The target is the divalent cation tolerance protein CutA from Flavobacteriaceae.

Target sequence: MAHIITKDKKQALKIIDILMGEKLLLHAVVSEKTVYQKIGDKLQESQQTLIIGKTKALLFNTINEEIKKHFSENMPMLYSIPIVYMDDELTDLIRSETAKV

Starting binder sequence: GIILTEITIKEFAEYVKKDNAPVVIPIREDGELVLYVIVGDDIFRVEKDGDGYRVYKADRLDFDEDQLVEYNEEVRDFAFNLMVAVKANQ

A model of the two together, with the target as the first chain:
């Protein structure tokens, strides 16, 4: 599964529009997170937005290139977590709803 | 066996900055969730250490197939929190 950390929800929706328009993601889920970190003695609060989308492993480099193409500031962070166990129904859906490689 | 060299999260963040497309492989080892992270040709092992992380550069992936962890909320949250910390150090 592809994971993308964005500056805010606005950036996330723009990325989703681009990637789903190119059939690079299926069933994207957006979560807004409040993150707390200590910097010195001060507790810092930040807002992070996380996109989770299902895609083929072979499309991951294409997703990376599309993101790099559209952003030069506040670059989104892309990472993947492989699906270890996947049933046949989910496998067939991903294959039918994403771009052919 | 595996050769692990401990590095700082800042050093790890510099590796991620160069590629910015890591592959995160979750395993269970002795009841604990551990992340192997592949960044280009480099391999890292990340363990929780209190409120932070202990990061190692590794010479190989060192786990059995049955240690692989199915995607779940614990895996999602560990990887997300790690990558937020990485981003903050870039």
């Amino acid at each position: 599964m592809a994971h993308i950390i964005t500056k805010d929800k606005k950036q996330a929706l723009k990325i989703i529009d681009i990637l789903m328009g190119e059939k690079l993601l299926l069933h994207a889920v957006v979560s807004e997170k409040t993150v707390y970190q200590k910097i010195g003695d001060k507790l810092q609060e930040s807002q992070q937005t996380l996109i989770i989308g299902k895609t083929k492993a072979l499309l991951f480099n294409t997703i990376n290139e599309e993101i790099k193409k559209h952003f030069s500031e506040n670059m989104p962070m892309l990472y993947s977590i492989p699906i270890v166990y996947m049933d046949d129904e989910l496998t067939d859906l991903i294959r039918s709803e994403t771009a052919k490689v | 066996g595996i050769i692990l060299t401990e590095i700082t999260i800042k050093e790890f963040a510099e590796y991620v900055k160069k590629d910015n497309a890591p592959v995160v492989i979750p395993i269970r080892e002795d009841g604990e969730l551990v992340l192997y992270v592949i960044v280009g040709d480099d391999i890292f092992r990340v363990e929780k250490d209190g409120d932070g992380y202990r990061v190692y550069k590794a010479d190989r992936l060192d786990f059995d197939e049955d240690q692989l962890v199915e995607y779940n909320e614990e895996v999602r949250d560990f990887a997300f929190n790690l990558m937020v910390a990485v981003k903050a150090n870039q």

Every structure and binding effect described here is a computational prediction, not a measurement.

Round 1 makes V23L in the binder's second strand, where valine only grazes target S80. With V23L in place, predicted binding is about the same as for the baseline, the best design so far. Leucine rests more fully against S80, but that small polar residue probably offers little greasy surface to bury. Only improvements are carried forward, so the starting design remains the baseline.

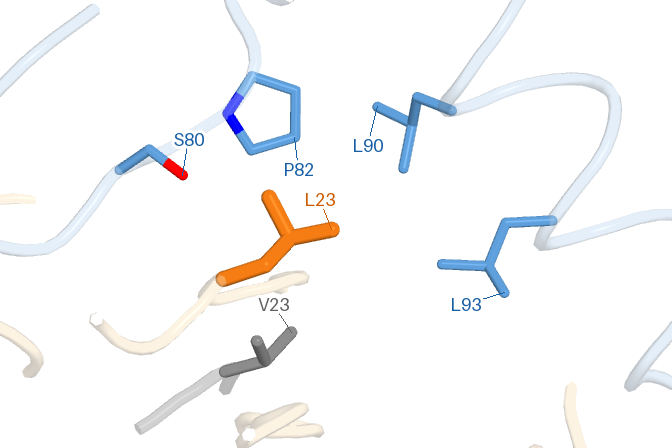
V23L near target S80 and P82, with the old side chain in gray, the new one in orange and target residues in blue. Only one of the repeated predictions is pictured each time, with dashes for its possible hydrogen bonds; only those that persist from model to model count as bonds in the text.

Round 2 tries V84M in the binder's second helix, where valine lies against target V35 and Q48. The substitution is expected to leave affinity intact. Methionine keeps these contacts and reaches target I5, while binder F80 loses Q48 and binder K87 loses I5. The longer nonpolar chain seems to redistribute packing without improving it.

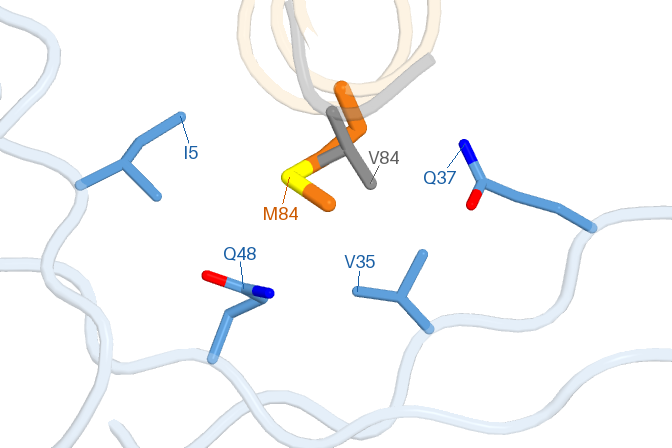
V84M with target I5, V35, Q37 and Q48.

Round 3 makes V69I at a binder loop position that brushes target V84. By the model's reckoning, the variant is as good a binder as the baseline. Isoleucine is just as peripheral, so its extra carbon probably has nothing to fill.

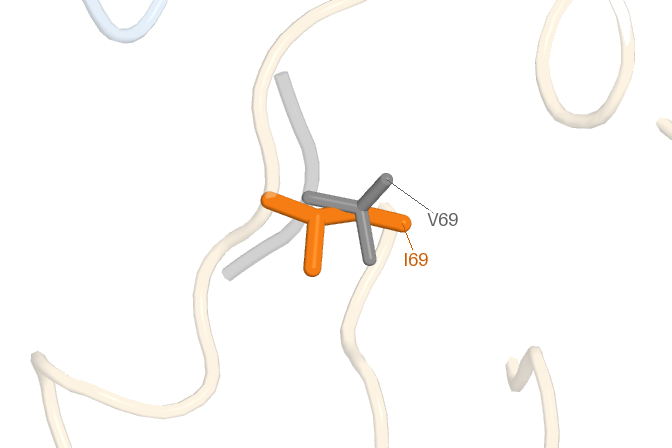
V69I, with no target residue close enough to be drawn.

Round 4 introduces V75A in the second helix, shortening a side chain that rests on target I81. Predicted binding stays about the same. Alanine nearly loses I81, while binder I25 settles against target P82 and binder R76 moves away from the like charge of target K33. These shifts may offset the loss, or the valine may simply contribute little.

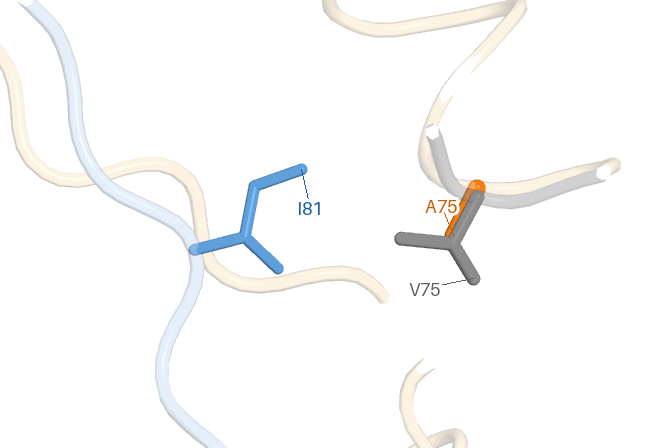
V75A beside target I81.

Round 5 tests Q90R at the binder's C-terminus, which has only glancing contact with target M77. Q90R is expected to leave affinity unchanged. Arginine lies along M77 and hydrogen bonds to the backbone of target M75 and P76. Such bonds may earn little at a chain end, where they compete with water and restrain a flexible side chain.

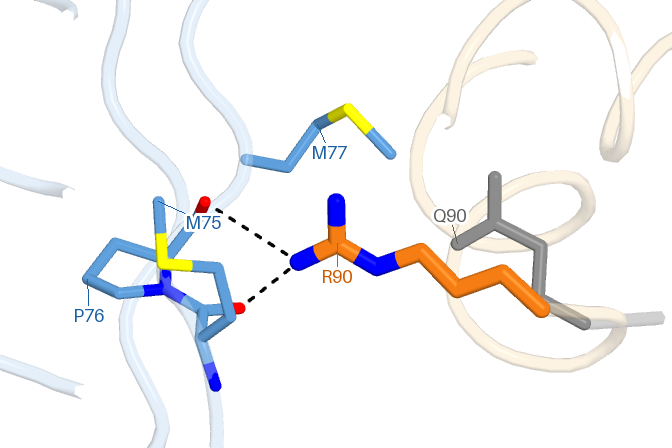
Q90R with target M75, P76 and M77.

Round 6 makes F80K in the second helix, where phenylalanine spans target I5, K33, V35, Q48 and L50. The variant is modelled as a far weaker binder than the baseline, and it cannot be placed reliably on the target. The likely cause is that lysine removes a broad ring from a largely hydrophobic patch and brings a positive charge near target K33.

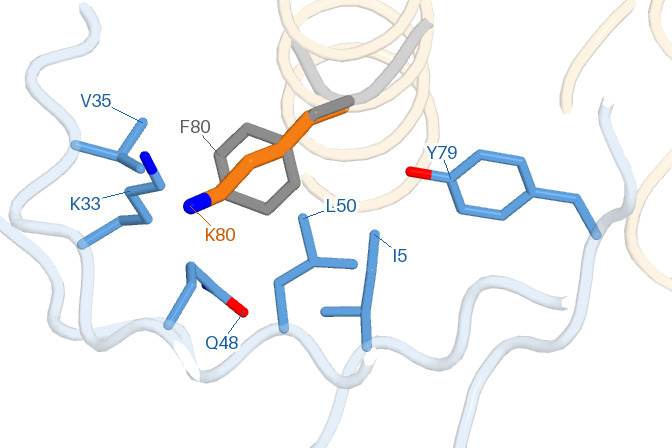
F80K overlaid on the baseline pose, among target I5, K33, V35, Q48 and L50.

Round 7 combines V24Y/V84N/A85Q. Binder V24, in the second strand, pairs its backbone with target S80 and touches I81, while in the helix, binder V84 meets target V35 and Q48 and A85 skims Q37. With these substitutions, predicted binding is much weaker, and no dependable complex emerges. Tyrosine may crowd the strand pairing, or asparagine may suit V35 poorly, but their effects cannot be separated.

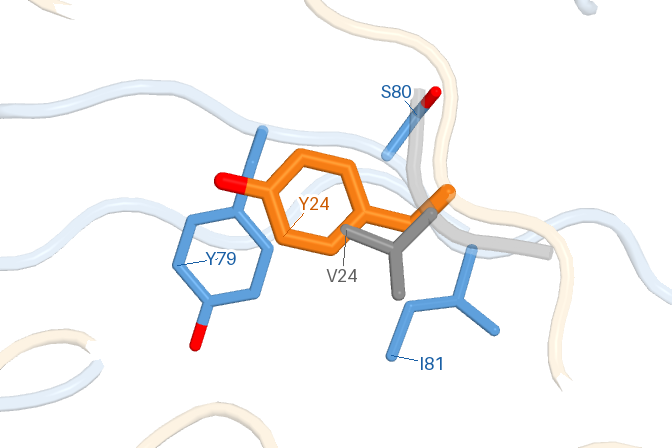
V24Y overlaid on the baseline pose, beside target Y79, S80 and I81.

Round 8 makes N20G/V24S/V84P, changing a loop asparagine that grazes target N64 along with the same two binder valines. The set is expected to lower affinity sharply, and the binder's position becomes uncertain. Proline lacks the amide hydrogen a helix needs, making it a plausible culprit, though the other substitutions may contribute.

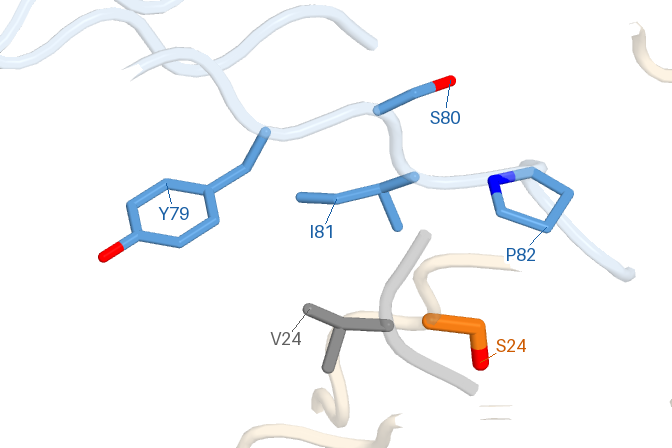
V24S with target Y79, S80, I81 and P82.

Round 9 applies F80L/M83S/A88V to the second helix. F80 covers the patch around target I5 and V35, M83 lies on target M77 and Y79, and A88 just reaches Q37. The model makes this a far weaker binder, with no trustworthy docking. Shrinking both F80 and M83 probably strips away too much nonpolar surface, although no single substitution can be blamed.

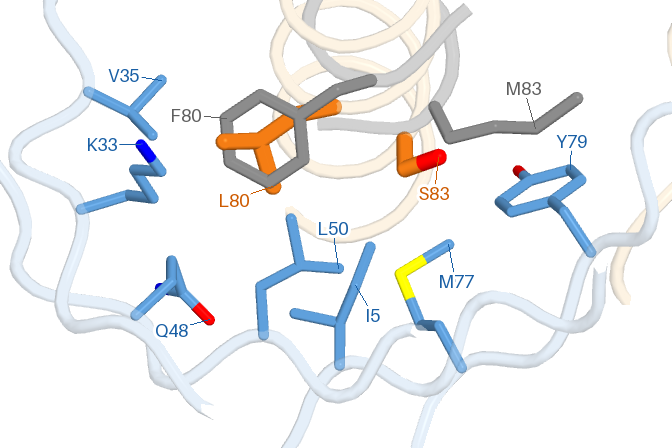
F80L and M83S with target I5, V35, L50, M77 and Y79.

Round 10 tries N20T/F80P/A85E, again replacing the binder's phenylalanine, together with the residues that skim target N64 and Q37. Predicted binding is much weaker than for the baseline, and the arrangement of the chains is unresolved. Proline both removes the ring and is likely to distort the helix, which could suffice whatever the other substitutions do.

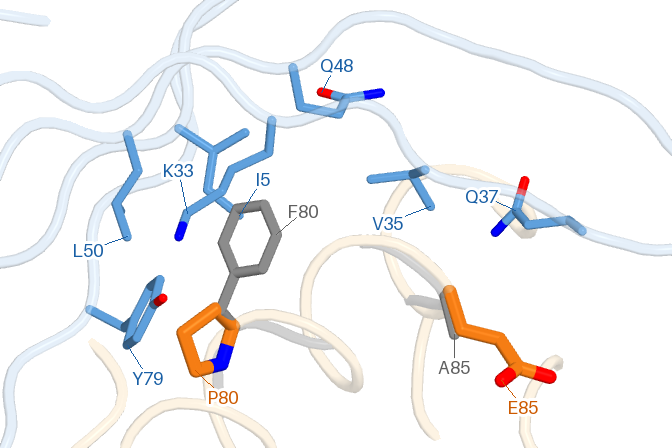
F80P and A85E overlaid on the baseline pose, near target I5, V35, Q37 and L50.

Round 11 makes L68E/E70N/M83L. The binder's loop residues L68 and E70 have no persistent partner on the target, whereas M83 rests on target M77 and Y79. The combination is expected to reduce affinity greatly and yields no credible complex. Branched leucine may fit worse than methionine, or the loop may change shape, but the known contacts do not settle the cause.

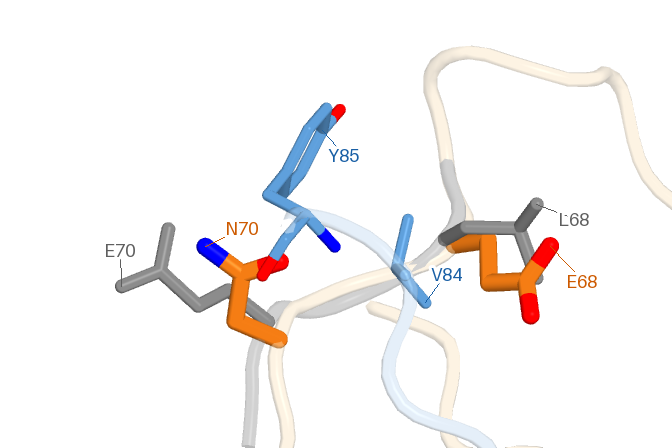
L68E and E70N overlaid on the baseline pose, near target V84 and Y85.

Round 12 tests E70R/A79F/V86E. Binder E70 has no lasting target contact, while in the helix A79 sits against target I81 and V86 brushes M77. The variant is computed to bind far more weakly, with no reliable placement. Phenylalanine may be too large for the alanine's space, though the accompanying charge changes could also matter.

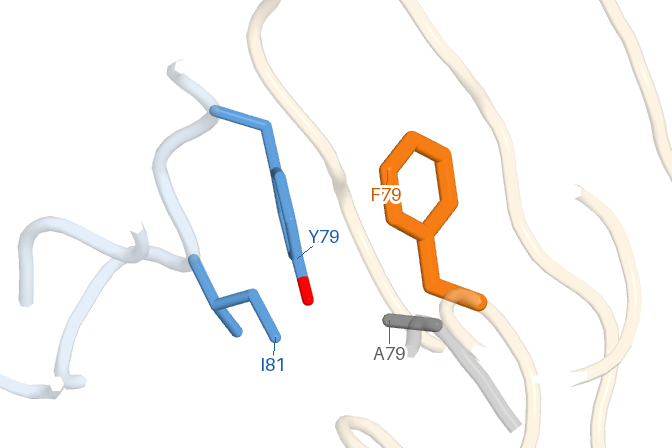
A79F overlaid on the baseline pose, beside target Y79 and I81.

Round 13 makes A88L near the end of the second helix, where alanine scarcely reaches target Q37. With A88L in place, predicted binding is stronger than for the baseline. Leucine extends to target S46. Elsewhere, binder D51 forms a salt bridge with target K38, binder E70 hydrogen bonds to the backbone of target Y85, and binder R76 leaves target K33 and rests on H3. The longer, helix-friendly side chain may help seat the whole binder better. The A88L variant becomes the baseline.

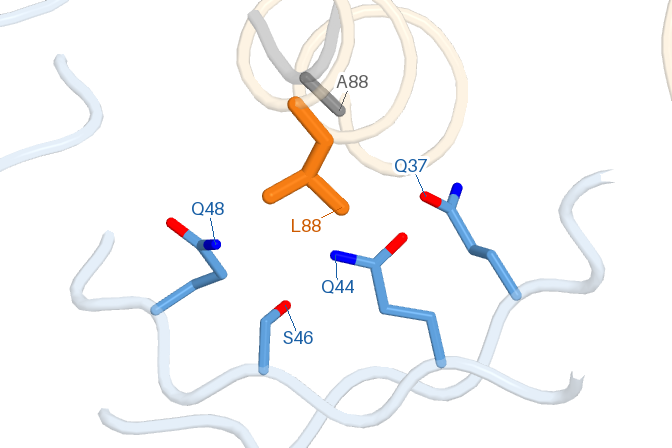
A88L with target Q37, Q44, S46 and Q48.

Round 14 tries K87S in the same helix. In the new baseline, this lysine hydrogen bonds to target Q48 and lies against M77. K87S is expected to lower affinity. Serine loses the bond and hardly reaches M77, which suggests that lysine's length matters, supplying both a nonpolar stem and a polar tip. K87 stays.

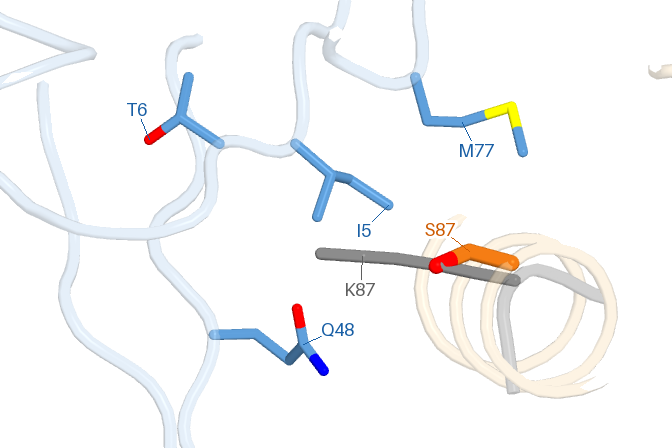
K87S with target I5, T6, Q48 and M77.

Round 15 combines N20D/Y71M/K87Y. Besides the binder's N20 near target N64 and its K87 at target Q48 and M77, this changes loop residue Y71, which contacts target M1, H3 and I81 and hydrogen bonds to H3. By the model's reckoning, the variant is a far weaker binder, and its docking is indeterminate. Methionine cannot replace tyrosine's hydroxyl, and a ring at 87 may not reproduce lysine's fit, so several losses may add up.

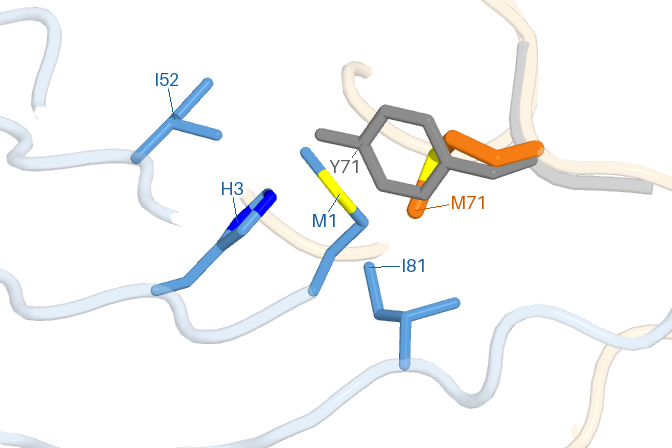
Y71M overlaid on the baseline pose, among target M1, H3, I52 and I81.

Round 16 makes A79Y alone, at the helix alanine facing target I81. Predicted binding is much weaker, and the model finds no convincing complex. The helix probably lies too close to the target here to admit a ring, an inference that also fits the phenylalanine of round 12.

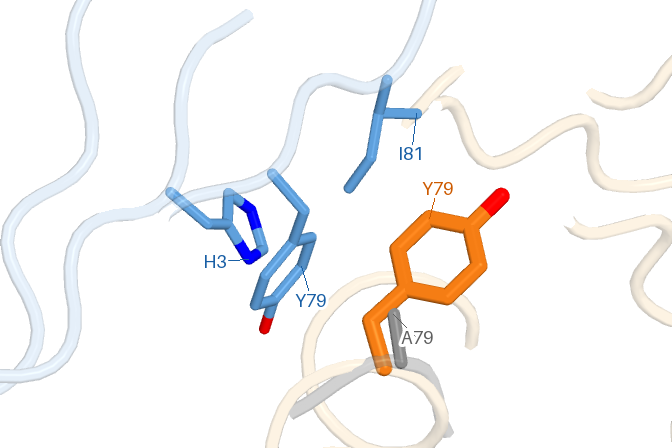
Binder A79Y with target H3, Y79 and I81.

Round 17 tests V84E, replacing the binder valine that meets target V35 and Q48. The substitution is expected to cut affinity severely and leaves the binding mode in doubt. Since the longer methionine is tolerated, the likely problem is burying a charge against V35, and size is a poorer explanation.

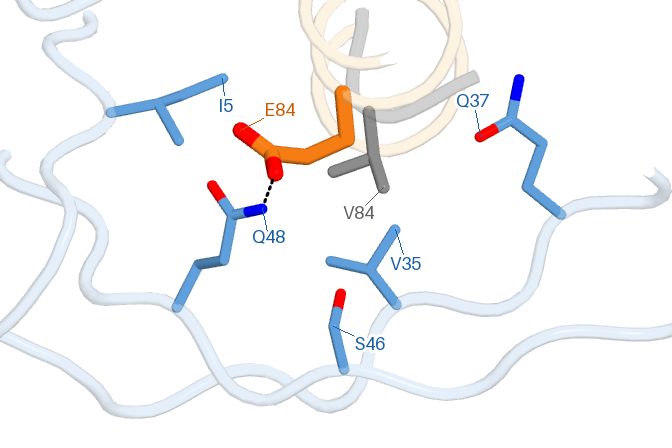
V84E with target I5, V35, Q37, S46 and Q48.

Round 18 makes I25V/M83T/L88Q. Binder I25, in the second strand, grazes target P82, while M83 lies on target M77 and Y79 and L88 on S46. The variant is modelled as a weaker binder than the baseline. Valine meets P82, threonine keeps methionine's partners and adds I5, and glutamine hydrogen bonds to Q37. However, the D51 salt bridge and E70 backbone bond disappear, and binder R76 returns toward target K33. This reversal of round 13 hints that losing leucine matters, though the substitution is not isolated. The baseline stands.

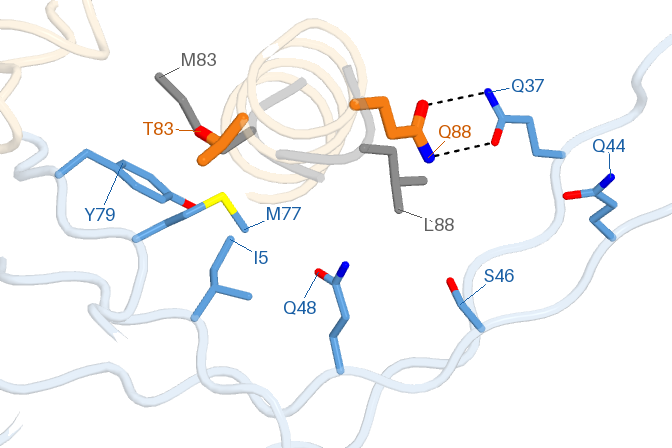
M83T and L88Q with target I5, Q37, S46, M77 and Y79.

Round 19 introduces V24N/I25Y/L68Y. Binder V24 pairs with the backbone of target S80, I25 skims target P82, and L68 now rests on target V84. With these substitutions in place, predicted binding is stronger than for the baseline. N24 keeps the pairing and adds a side-chain hydrogen bond to the S80 backbone. Y25 lies against P82, while Y68 retains target V84 and hydrogen bonds to the P82 backbone. Together they plausibly secure this target strand and the loop beyond it, though none can be credited alone. All three are carried forward.

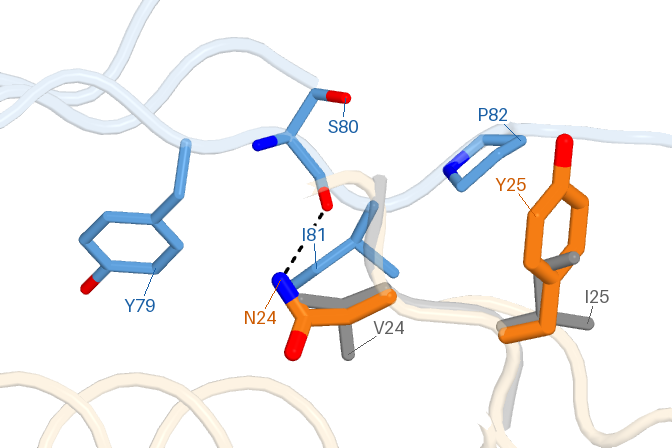
V24N and I25Y with target Y79, S80, I81 and P82.

The best design overall carries V24N/I25Y/L68Y/A88L. It is predicted to bind more strongly than the starting design, and its interface is modelled with confidence.

Final binder sequence: GIILTEITIKEFAEYVKKDNAPVNYPIREDGELVLYVIVGDDIFRVEKDGDGYRVYKADRLDFDEDQYVEYNEEVRDFAFNLMVAVKLNQ

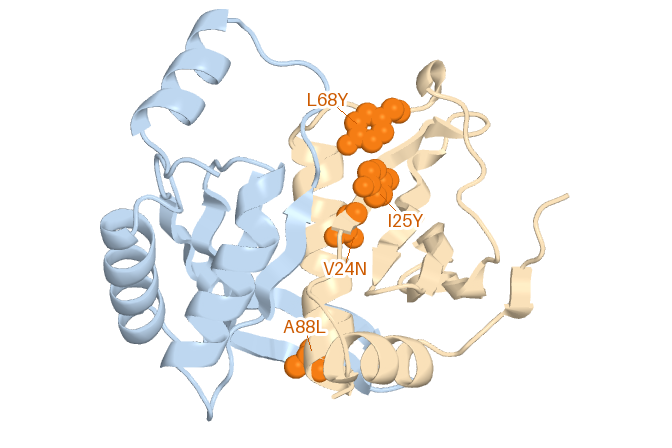
The whole final complex, with the target in pale blue, the binder in pale orange and side chains that differ from the start as orange spheres.

The predictions favor a binder that lays a helix across CutA's strands and pairs its own backbone with target S80, here through positions 22 and 24. On that helix, they favor a broad hydrophobic ring at 80 over target I5, V35 and L50, a small residue at 79 against target I81, and a nonpolar one at 84 against target V35. Position 87 benefits from a long side chain that spans target M77 and Q48. Leucine is favored at 88, where it contacts target I39 in the final complex.

Changes tested only in groups give less certain guidance. They support keeping binder M83 against target M77 and Y79, and binder Y71 against target H3. They also favor asparagine at 24 with tyrosines at 25 and 68, which offer hydrogen bonds and ring surface to the target stretch from S80 to V84.

The predictions argue against charge at binder positions 80 and 84, rings at 79, a short side chain at 87 and, more tentatively, proline within the helix. The substitutions tried at 23, 69, 75 and 90 bring no expected gain, so an added contact is not by itself a sign of a better design.